The surface this antibody Fv covers is a patch of β-strands, edged by loops and helical segments, on an FMN-binding flavin reductase domain protein from Pseudomonadota. It mixes hydrophobic side chains with charges of both signs. All structures and binding effects here come from computation, not measurement.

Target: MSQDTQPTSAIDDFKHAMRRLTATVSLVTTIEGENRYGMVATAVCSLGVAPPSLLISVAHTASLHDPLMRSRRFGVNMLSTEQSFLVGPFSGMVKGKERFAFGEWIRSCHGLPRLLGAQASVFCDVAQTFEHSGHTVVIGTVIETIYQDAIRPLLYENGRFVRSEVLESAPIANR

Starting Fv: VH: QVQLVQSGAEVKKPGASVKVSCKASGYSYTTYTIHWVRQAPGQGLEWMGYINPRSGSTKYNEKFRGKATMTSDTSASTAYMELSSLRSDDTAVYYCARRNPWESGFAYWGQGTTVTVSS VL: DIVMTQSPSTLSASVGDRVTITCKASQDIYDALAWYQQKPGKAPKLLISDADRLASGVPSRFSGSGSGTEFTLTISSLQPDDFATYFCQQVYNLPLTFGQGTKLEIK

In silico complex, binder last:
Amino acid sequence: MSQDTQPTSAIDDFKHAMRRLTATVSLVTTIEGENRYGMVATAVCSLGVAPPSLLISVAHTASLHDPLMRSRRFGVNMLSTEQSFLVGPFSGMVKGKERFAFGEWIRSCHGLPRLLGAQASVFCDVAQTFEHSGHTVVIGTVIETIYQDAIRPLLYENGRFVRSEVLESAPIANR
Amino acid sequence: QVQLVQSGAEVKKPGASVKVSCKASGYSYTTYTIHWVRQAPGQGLEWMGYINPRSGSTKYNEKFRGKATMTSDTSASTAYMELSSLRSDDTAVYYCARRNPWESGFAYWGQGTTVTVSS
Amino acid sequence: DIVMTQSPSTLSASVGDRVTITCKASQDIYDALAWYQQKPGKAPKLLISDADRLASGVPSRFSGSGSGTEFTLTISSLQPDDFATYFCQQVYNLPLTFGQGTKLEIK
Repeated sequence: MSQDTQPTSAIDDFKHAMRRLTATVSLVTTIEGENRYGMVATAVCSLGVAPPSLLISVAHTASLHDPLMRSRRFGVNMLSTEQSFLVGPFSGMVKGKERFAFGEWIRSCHGLPRLLGAQASVFCDVAQTFEHSGHTVVIGTVIETIYQDAIRPLLYENGRFVRSEVLESAPIANR
Repeated sequence: QVQLVQSGAEVKKPGASVKVSCKASGYSYTTYTIHWVRQAPGQGLEWMGYINPRSGSTKYNEKFRGKATMTSDTSASTAYMELSSLRSDDTAVYYCARRNPWESGFAYWGQGTTVTVSS
Repeated sequence: DIVMTQSPSTLSASVGDRVTITCKASQDIYDALAWYQQKPGKAPKLLISDADRLASGVPSRFSGSGSGTEFTLTISSLQPDDFATYFCQQVYNLPLTFGQGTKLEIK
């Protein structure tokens, strides 16, 4: 057997590298008719401010994918540390609409599922989509934003859920 | 049928503490957040905060931080709110309440617990 | 905090009257507003969710309207059972806040 306990490949190296890329844990949501969809996501990125916009990545196999493509609207609900209990239900441990029995859900300005008490919720119209390797990248133009003054984000890092800590200010260096 | 049944009325002296209970039945207790709302005599309603029974996570209205402590006993399907260092202006009716999913309002309320703080 | 202001504070009306109660929010809350009825010695009862959605079991003479910053509760034909205090509540952002209440008295 020529491998040691951890064989190296481009895929394995990439996975190890991504464990170091800390990300906010969010719930991406959409609605189609009376059917509500939601999933855990960490692939959320601010894109620009004129207009306010962001992007997400959605696997073609996600139950939310096709409904989102048809409804052309979505929400991003950034979780607080107190909301880590939502990750399981929205990662597939609870089926379909039953997952929304976990957490405090209300409607946004366009009827999208909105998590009360989230760190922030951002609601978008789909502006553009493109596909790559079994995923759709979705660019959204922001139509509504809500946020909490206190910042206590739920983070994903090295396969674990963590919290943030404010660093003390560095001394002002000579300019 | 969803029911929230609260503990009985309390009369306390200033400086004491009180623990109000809210027993839930007719639903899966850990599925829904329990909110607490107070109503002082002749006044309106004030939201105090909530507790998620599954995680024990709480959120307080800043006005009540340090005054109220919310806890939950999942084995008894009961939420608690303790008020410390009672003052006469803590005299109020205290309610627990729960929302339905997708609805903005509190669909279910406890009957209320009157706490009287007399000097 | 989002301040909810109701008007009027007290309203006198007769059975059969059409009654309106107004609630104003200090910022845009879209439709995230609920209305409650409270009788003396009783817990509040939910009437309306999402500004205009009638709660289960509530008579159709109750209706809600409005969005953004101004909201109205209407009772189309006042009945003796409608004798109560009414509260609006915003559910848009924490802390959740209520209007100060409107007492509806029978003339």

HC and LC mark the binder's heavy and light chains; unprefixed residues are the target's. Numbering is sequential along each chain, without an antibody scheme. Each design is built on and compared with the reference, the best so far, initially the starting Fv.

Per the model, HC Pro101→Leu with LC Asp31→Gly probably leaves recognition intact. The CDR-H3 leucine only grazes Phe100 and Ala101, where proline had no steady contact, and CDR-L1 gives up a marginal touch on Ser108. Neither substitution is kept.

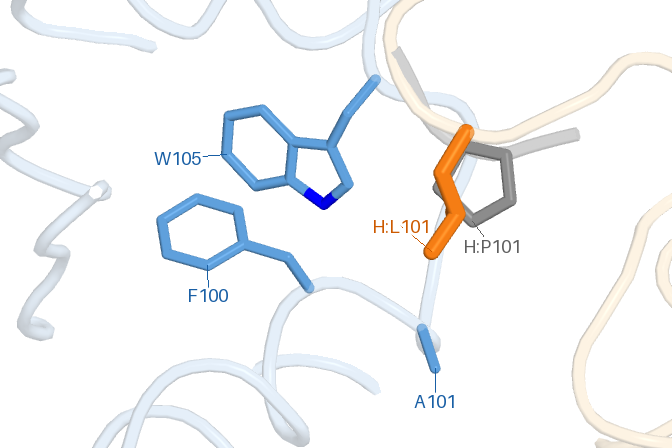
HC Pro101→Leu, old side chain gray and new orange, with the target's Phe100, Ala101 and Trp105 in blue. Throughout, dashed lines are the polar contacts of just the one model drawn; the description keeps to bonds found in a majority of the models.

HC Thr31→Ile with LC Arg53→Tyr: no predicted effect. In CDR-H1, isoleucine rests on Ala101 as threonine did. The CDR-L2 tyrosine removes a positive charge near Arg107 but finds no partner. The reference stands.

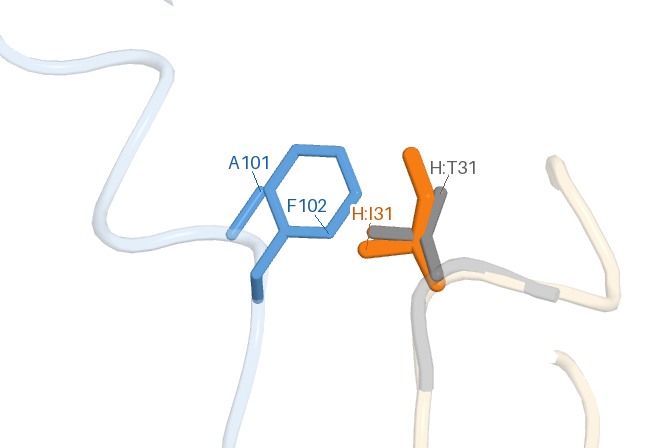
HC Thr31→Ile beside Ala101 and Phe102.

With LC Tyr92→Leu and LC Leu94→Asn, predicted binding goes down sharply. In CDR-L3, the tyrosine hydrogen-bonded to Glu144 and, through its backbone, Arg114, while lying against Ile146; the original leucine covered Leu116 and Gly117. The variant cannot be placed reliably and is dropped. Lost hydrophobic contact at either position could be responsible.

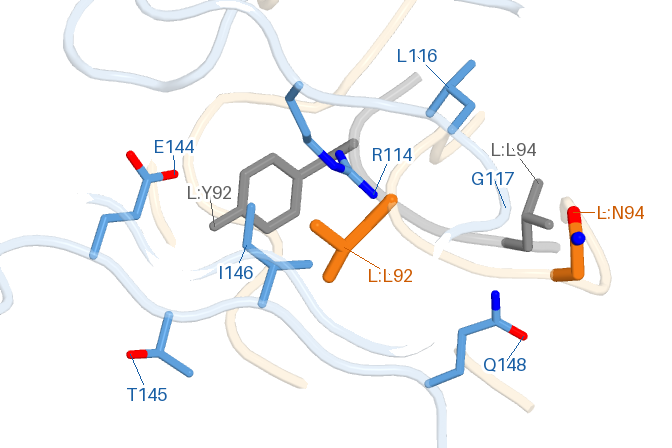
LC Tyr92→Leu and LC Leu94→Asn with Arg114, Leu116, Gly117, Glu144 and Ile146.

For the HC Trp102→Tyr, LC Leu94→Ser variant, modelled binding strength shrinks greatly. The CDR-H3 tryptophan lay against Arg36, Arg107 and Pro113; now no dependable pose emerges, and the design is discarded. LC position 94 has again turned polar, which suggests, without isolating the cause, that Leu116 needs a hydrophobic partner.

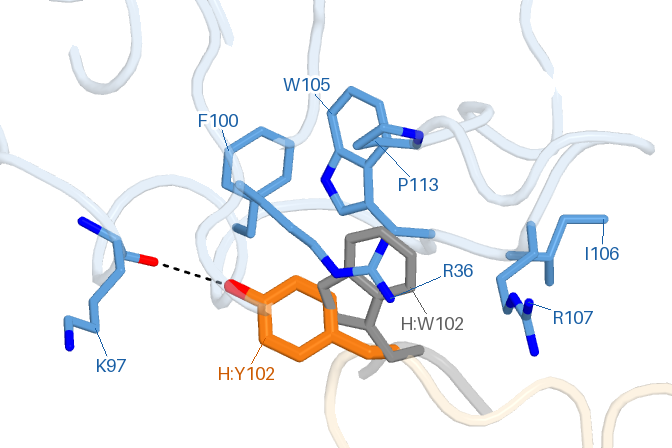
HC Trp102→Tyr among Arg36, Trp105, Arg107 and Pro113.

Combining HC Thr33→His, LC Arg53→Trp and LC Asn93→Trp is a large predicted loss. HC Thr33 sat against Glu104, LC Arg53 lay near Arg107, and LC Asn93 touched Ile146 and hydrogen-bonded to Gln148. The bulky rings may crowd the interface, but without a trustworthy pose that is conjecture. None is kept.

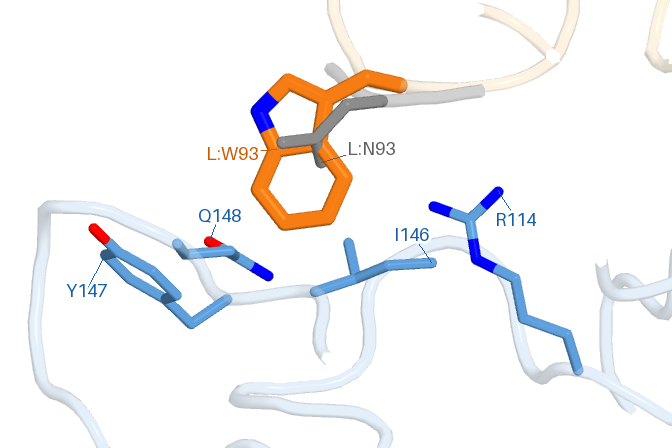
LC Asn93→Trp near Arg114, Ile146 and Gln148.

Engineered into the reference, HC Thr30→Ile and HC Thr33→Ser tighten predicted binding. In CDR-H1, serine keeps the packing against Glu104 and adds a hydrogen bond, perhaps because an unbranched side chain aims its hydroxyl more freely. HC position 30 makes no steady contact either way, so serine is the likelier contributor, though untested alone. Both enter the reference.

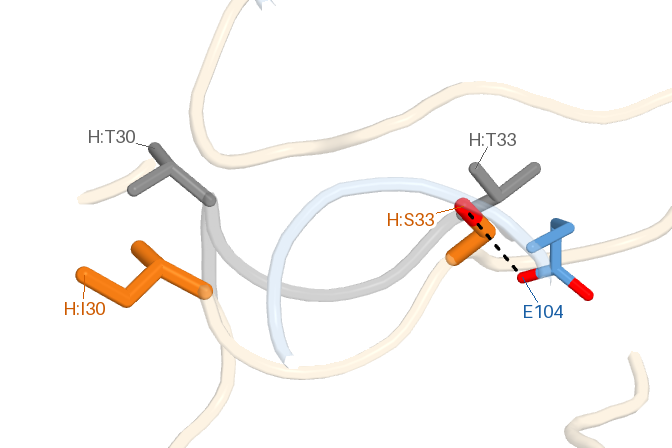
HC Thr33→Ser and HC Thr30→Ile with Glu104.

Per the model, the set of HC Thr31→Pro, HC Asn52→Gln, HC Trp102→Phe and LC Tyr92→Asn probably enhances recognition. Proline settles onto Ala101 and Phe102, where threonine had come to only brush Ala101, and the CDR-H2 glutamine retains Phe85. Phenylalanine occupies tryptophan's site, keeping a backbone hydrogen bond to Trp105 while trading one to Arg107 for packing. LC Asn92 gives up Glu144 and Ile146 for further hydrogen bonding to Arg114.

Nearby, HC Tyr32, HC His35 and HC Pro101 gain packing on Ala101, Glu104 and Phe100 respectively, while LC Asn93 loses its bonds to Tyr147 and Gln148. A better-seated HC may explain the gain. All four substitutions carry forward.

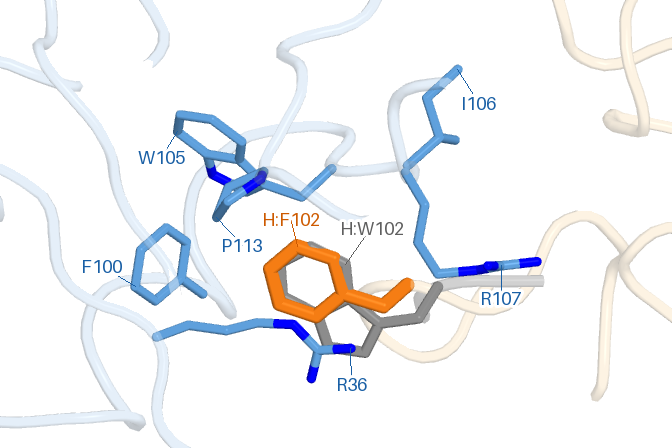
HC Trp102→Phe among Arg36, Phe100, Trp105, Ile106, Arg107 and Pro113.

LC Arg53→Glu with LC Val91→Ile: no appreciable effect on computed binding. Glutamate forms a new salt bridge with Arg107, and isoleucine firms up valine's faint contact with Ile106 and Leu116. Both look helpful, so the contacts do not explain the result. Neither is retained.

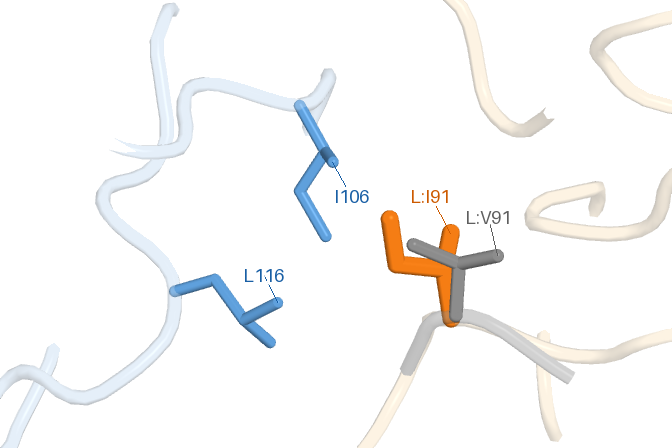
LC Val91→Ile beside Ile106 and Leu116.

With HC Ala107→Pro, LC Ala32→His and LC Leu94→Phe, predicted binding goes up. The CDR-L1 histidine reaches Ile106 and Arg107, as alanine did not, and hydrogen-bonds to the Arg107 backbone. Phenylalanine still covers Leu116 and Gly117 and extends to Glu104, although HC His35 loses its packing there. HC position 107 stays off the target. The larger side chains plausibly fill spare room, and this design becomes the reference.

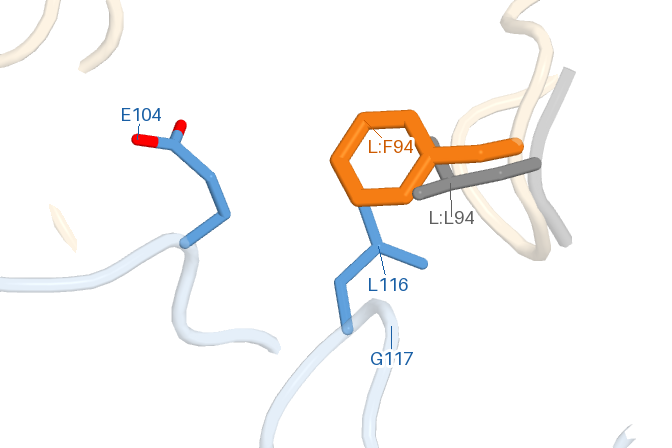
LC Leu94→Phe with Glu104, Leu116 and Gly117.

For the HC Lys59→Asn, HC Phe102→Val, LC Asn93→Leu variant, expected binding strength shrinks. CDR-H2 loses its salt bridge to Glu82. Valine holds the backbone bond to Trp105 and adds one to Arg107, but lacks the ring's packing on Phe100, Trp105 and Pro113. LC position 93 remains marginal. Either HC loss could account for the decline, and the reference stands.

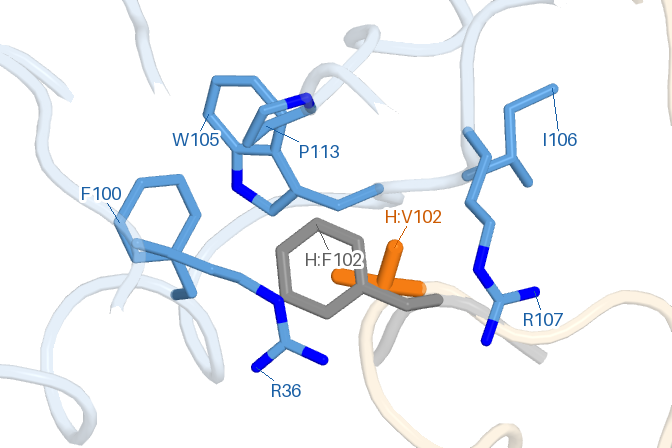
HC Phe102→Val among Arg36, Phe100, Trp105 and Pro113.

Together, HC Tyr32→Asp, HC Arg99→Gly, HC Pro101→Val and LC Arg53→Tyr are a large loss for modelled binding. Glycine forfeits the CDR-H3 arginine's salt bridge to Glu104 and hydrogen bond to the Trp105 backbone, probably the main damage. Aspartate still meets Ala101, but valine abandons Phe100, HC Pro31 loses its packing, and the LC tyrosine again finds no partner. All are discarded.

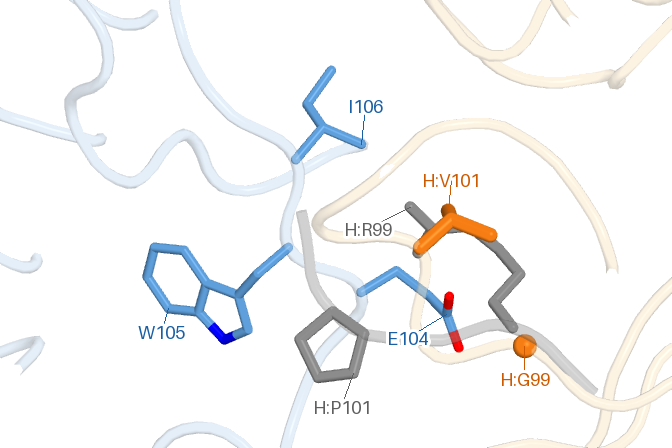
HC Pro101→Val and HC Arg99→Gly near Glu104, Trp105 and Ile106, with the old binder laid onto the new pose.

Built into the reference, HC Tyr50→Trp and HC Lys59→Glu preserve predicted binding. In CDR-H2, tyrosine only skimmed Glu104, whereas tryptophan leans on Phe85, and HC His35 regains packing on Glu104. The charge reversal breaks the Glu82 salt bridge, so gains and losses may cancel. Neither is adopted.

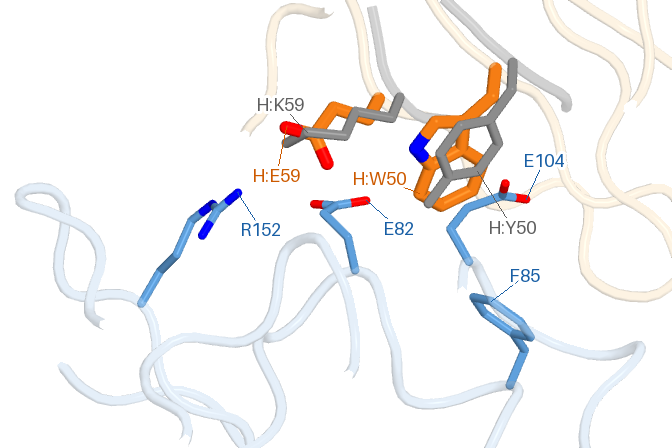
HC Tyr50→Trp and HC Lys59→Glu with Glu82, Phe85, Glu104 and Arg152.

Per the model, HC Pro31→Gly with HC Tyr50→Asn and HC Lys59→His probably impairs recognition. Glycine scarcely reaches Ala101, HC Tyr32 and HC Pro101 lose their packing, and histidine lets go of Glu82. New polar contacts, including HC Asn50 to Glu104 and HC Arg54 to Glu98, apparently cannot compensate. The reference is unchanged.

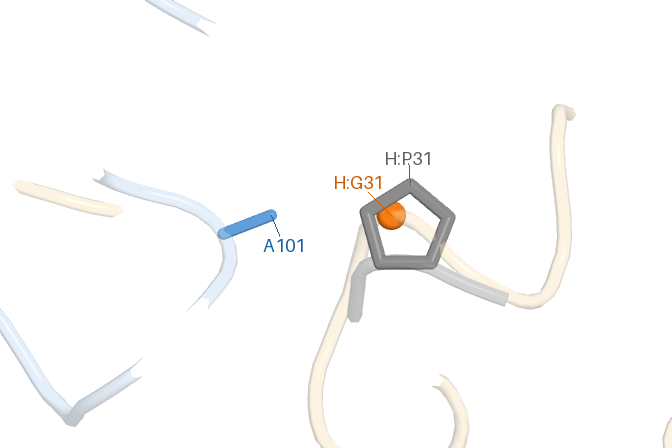
HC Pro31→Gly beside Ala101, with the old binder laid onto the new pose.

HC Tyr32→Phe with HC Arg54→Leu: essentially no predicted effect. The ring meets Ala101 with or without its hydroxyl. Leucine keeps arginine's contacts with Met93 and Phe102 and adds Phe85 and Pro89, but HC Ser55 loses Phe85, perhaps an even exchange. Neither goes forward.

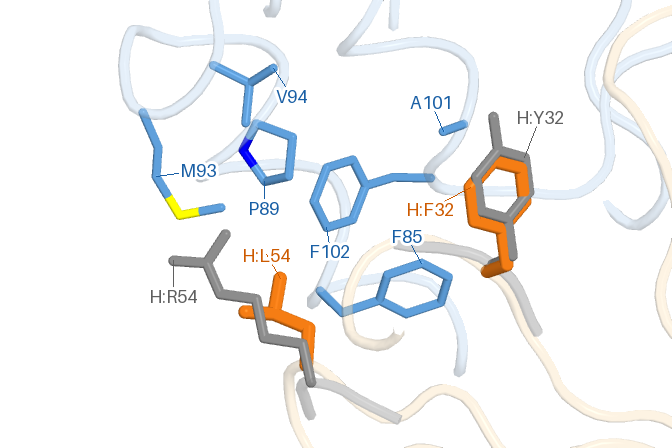
HC Arg54→Leu and HC Tyr32→Phe with Phe85, Pro89, Met93, Ala101 and Phe102.

With HC Ser33→Thr, HC Arg99→Tyr, LC Asp50→His and LC Phe94→Trp, computed binding goes down steeply. Threonine and tryptophan retain their predecessors' contacts. Tyrosine still bonds to the Trp105 backbone but cannot form the Glu104 salt bridge, and the CDR-L2 histidine loses the one to Arg107. HC Phe102 also slips from Phe100 and Trp105. Lost charge pairing is a likely cause, and the design is dropped.

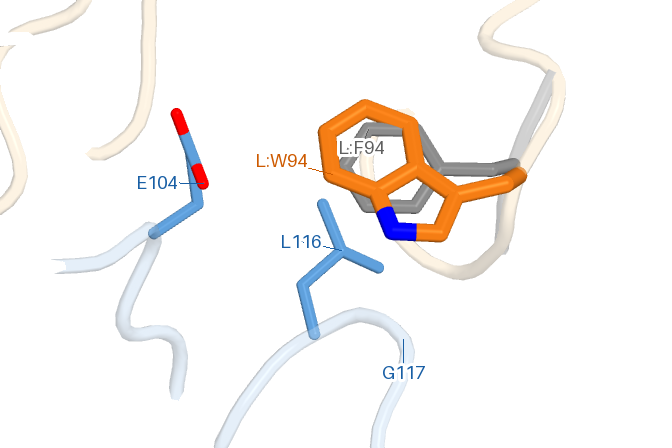
LC Phe94→Trp with Glu104, Leu116 and Gly117.

The best design overall carries HC Thr30→Ile, HC Thr31→Pro, HC Thr33→Ser, HC Asn52→Gln, HC Trp102→Phe, HC Ala107→Pro, LC Ala32→His, LC Tyr92→Asn and LC Leu94→Phe. It is predicted to bind far better than the starting Fv, with a confidently modelled interface.

Final Fv: VH: QVQLVQSGAEVKKPGASVKVSCKASGYSYIPYSIHWVRQAPGQGLEWMGYIQPRSGSTKYNEKFRGKATMTSDTSASTAYMELSSLRSDDTAVYYCARRNPFESGFPYWGQGTTVTVSS VL: DIVMTQSPSTLSASVGDRVTITCKASQDIYDHLAWYQQKPGKAPKLLISDADRLASGVPSRFSGSGSGTEFTLTISSLQPDDFATYFCQQVNNFPLTFGQGTKLEIK

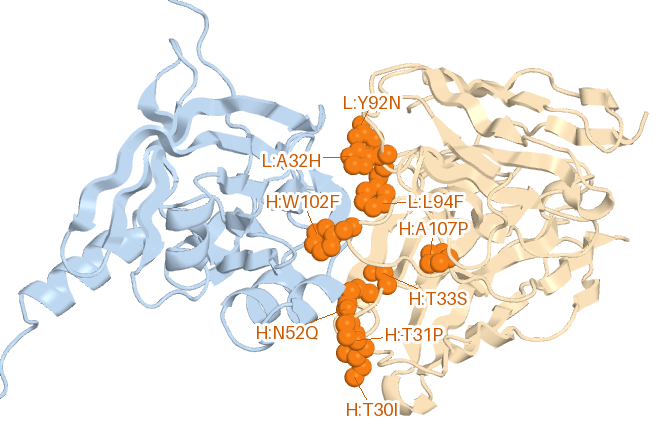
The final complex, target pale blue and binder pale orange, with side chains that differ from the start as orange spheres.

The predictions favor a binder centred on the stretch from Phe100 to Arg107. Glu104 wants a positive charge and hydrogen-bond donors, here HC Arg99, HC Ser33 and HC His35. Arg107 pairs with LC Asp31 and LC Asp50, while LC His32 bonds to its backbone. Around these, the favored designs put phenylalanine at HC 102 against Trp105 and Pro113, proline at HC 31 over Ala101 and Phe102, and a hydrophobic side chain at LC 94 over Leu116. LC Asn92 and HC Lys59 supply partners for Arg114 and Glu82.

Because substitutions always came in groups, the cautions are inferences: avoid neutralizing HC Arg99 or LC Asp50, making LC 94 small and polar, or cutting HC 102 to valine or HC 31 to glycine. Extra contacts alone, even a salt bridge from LC 53, need not improve predicted binding.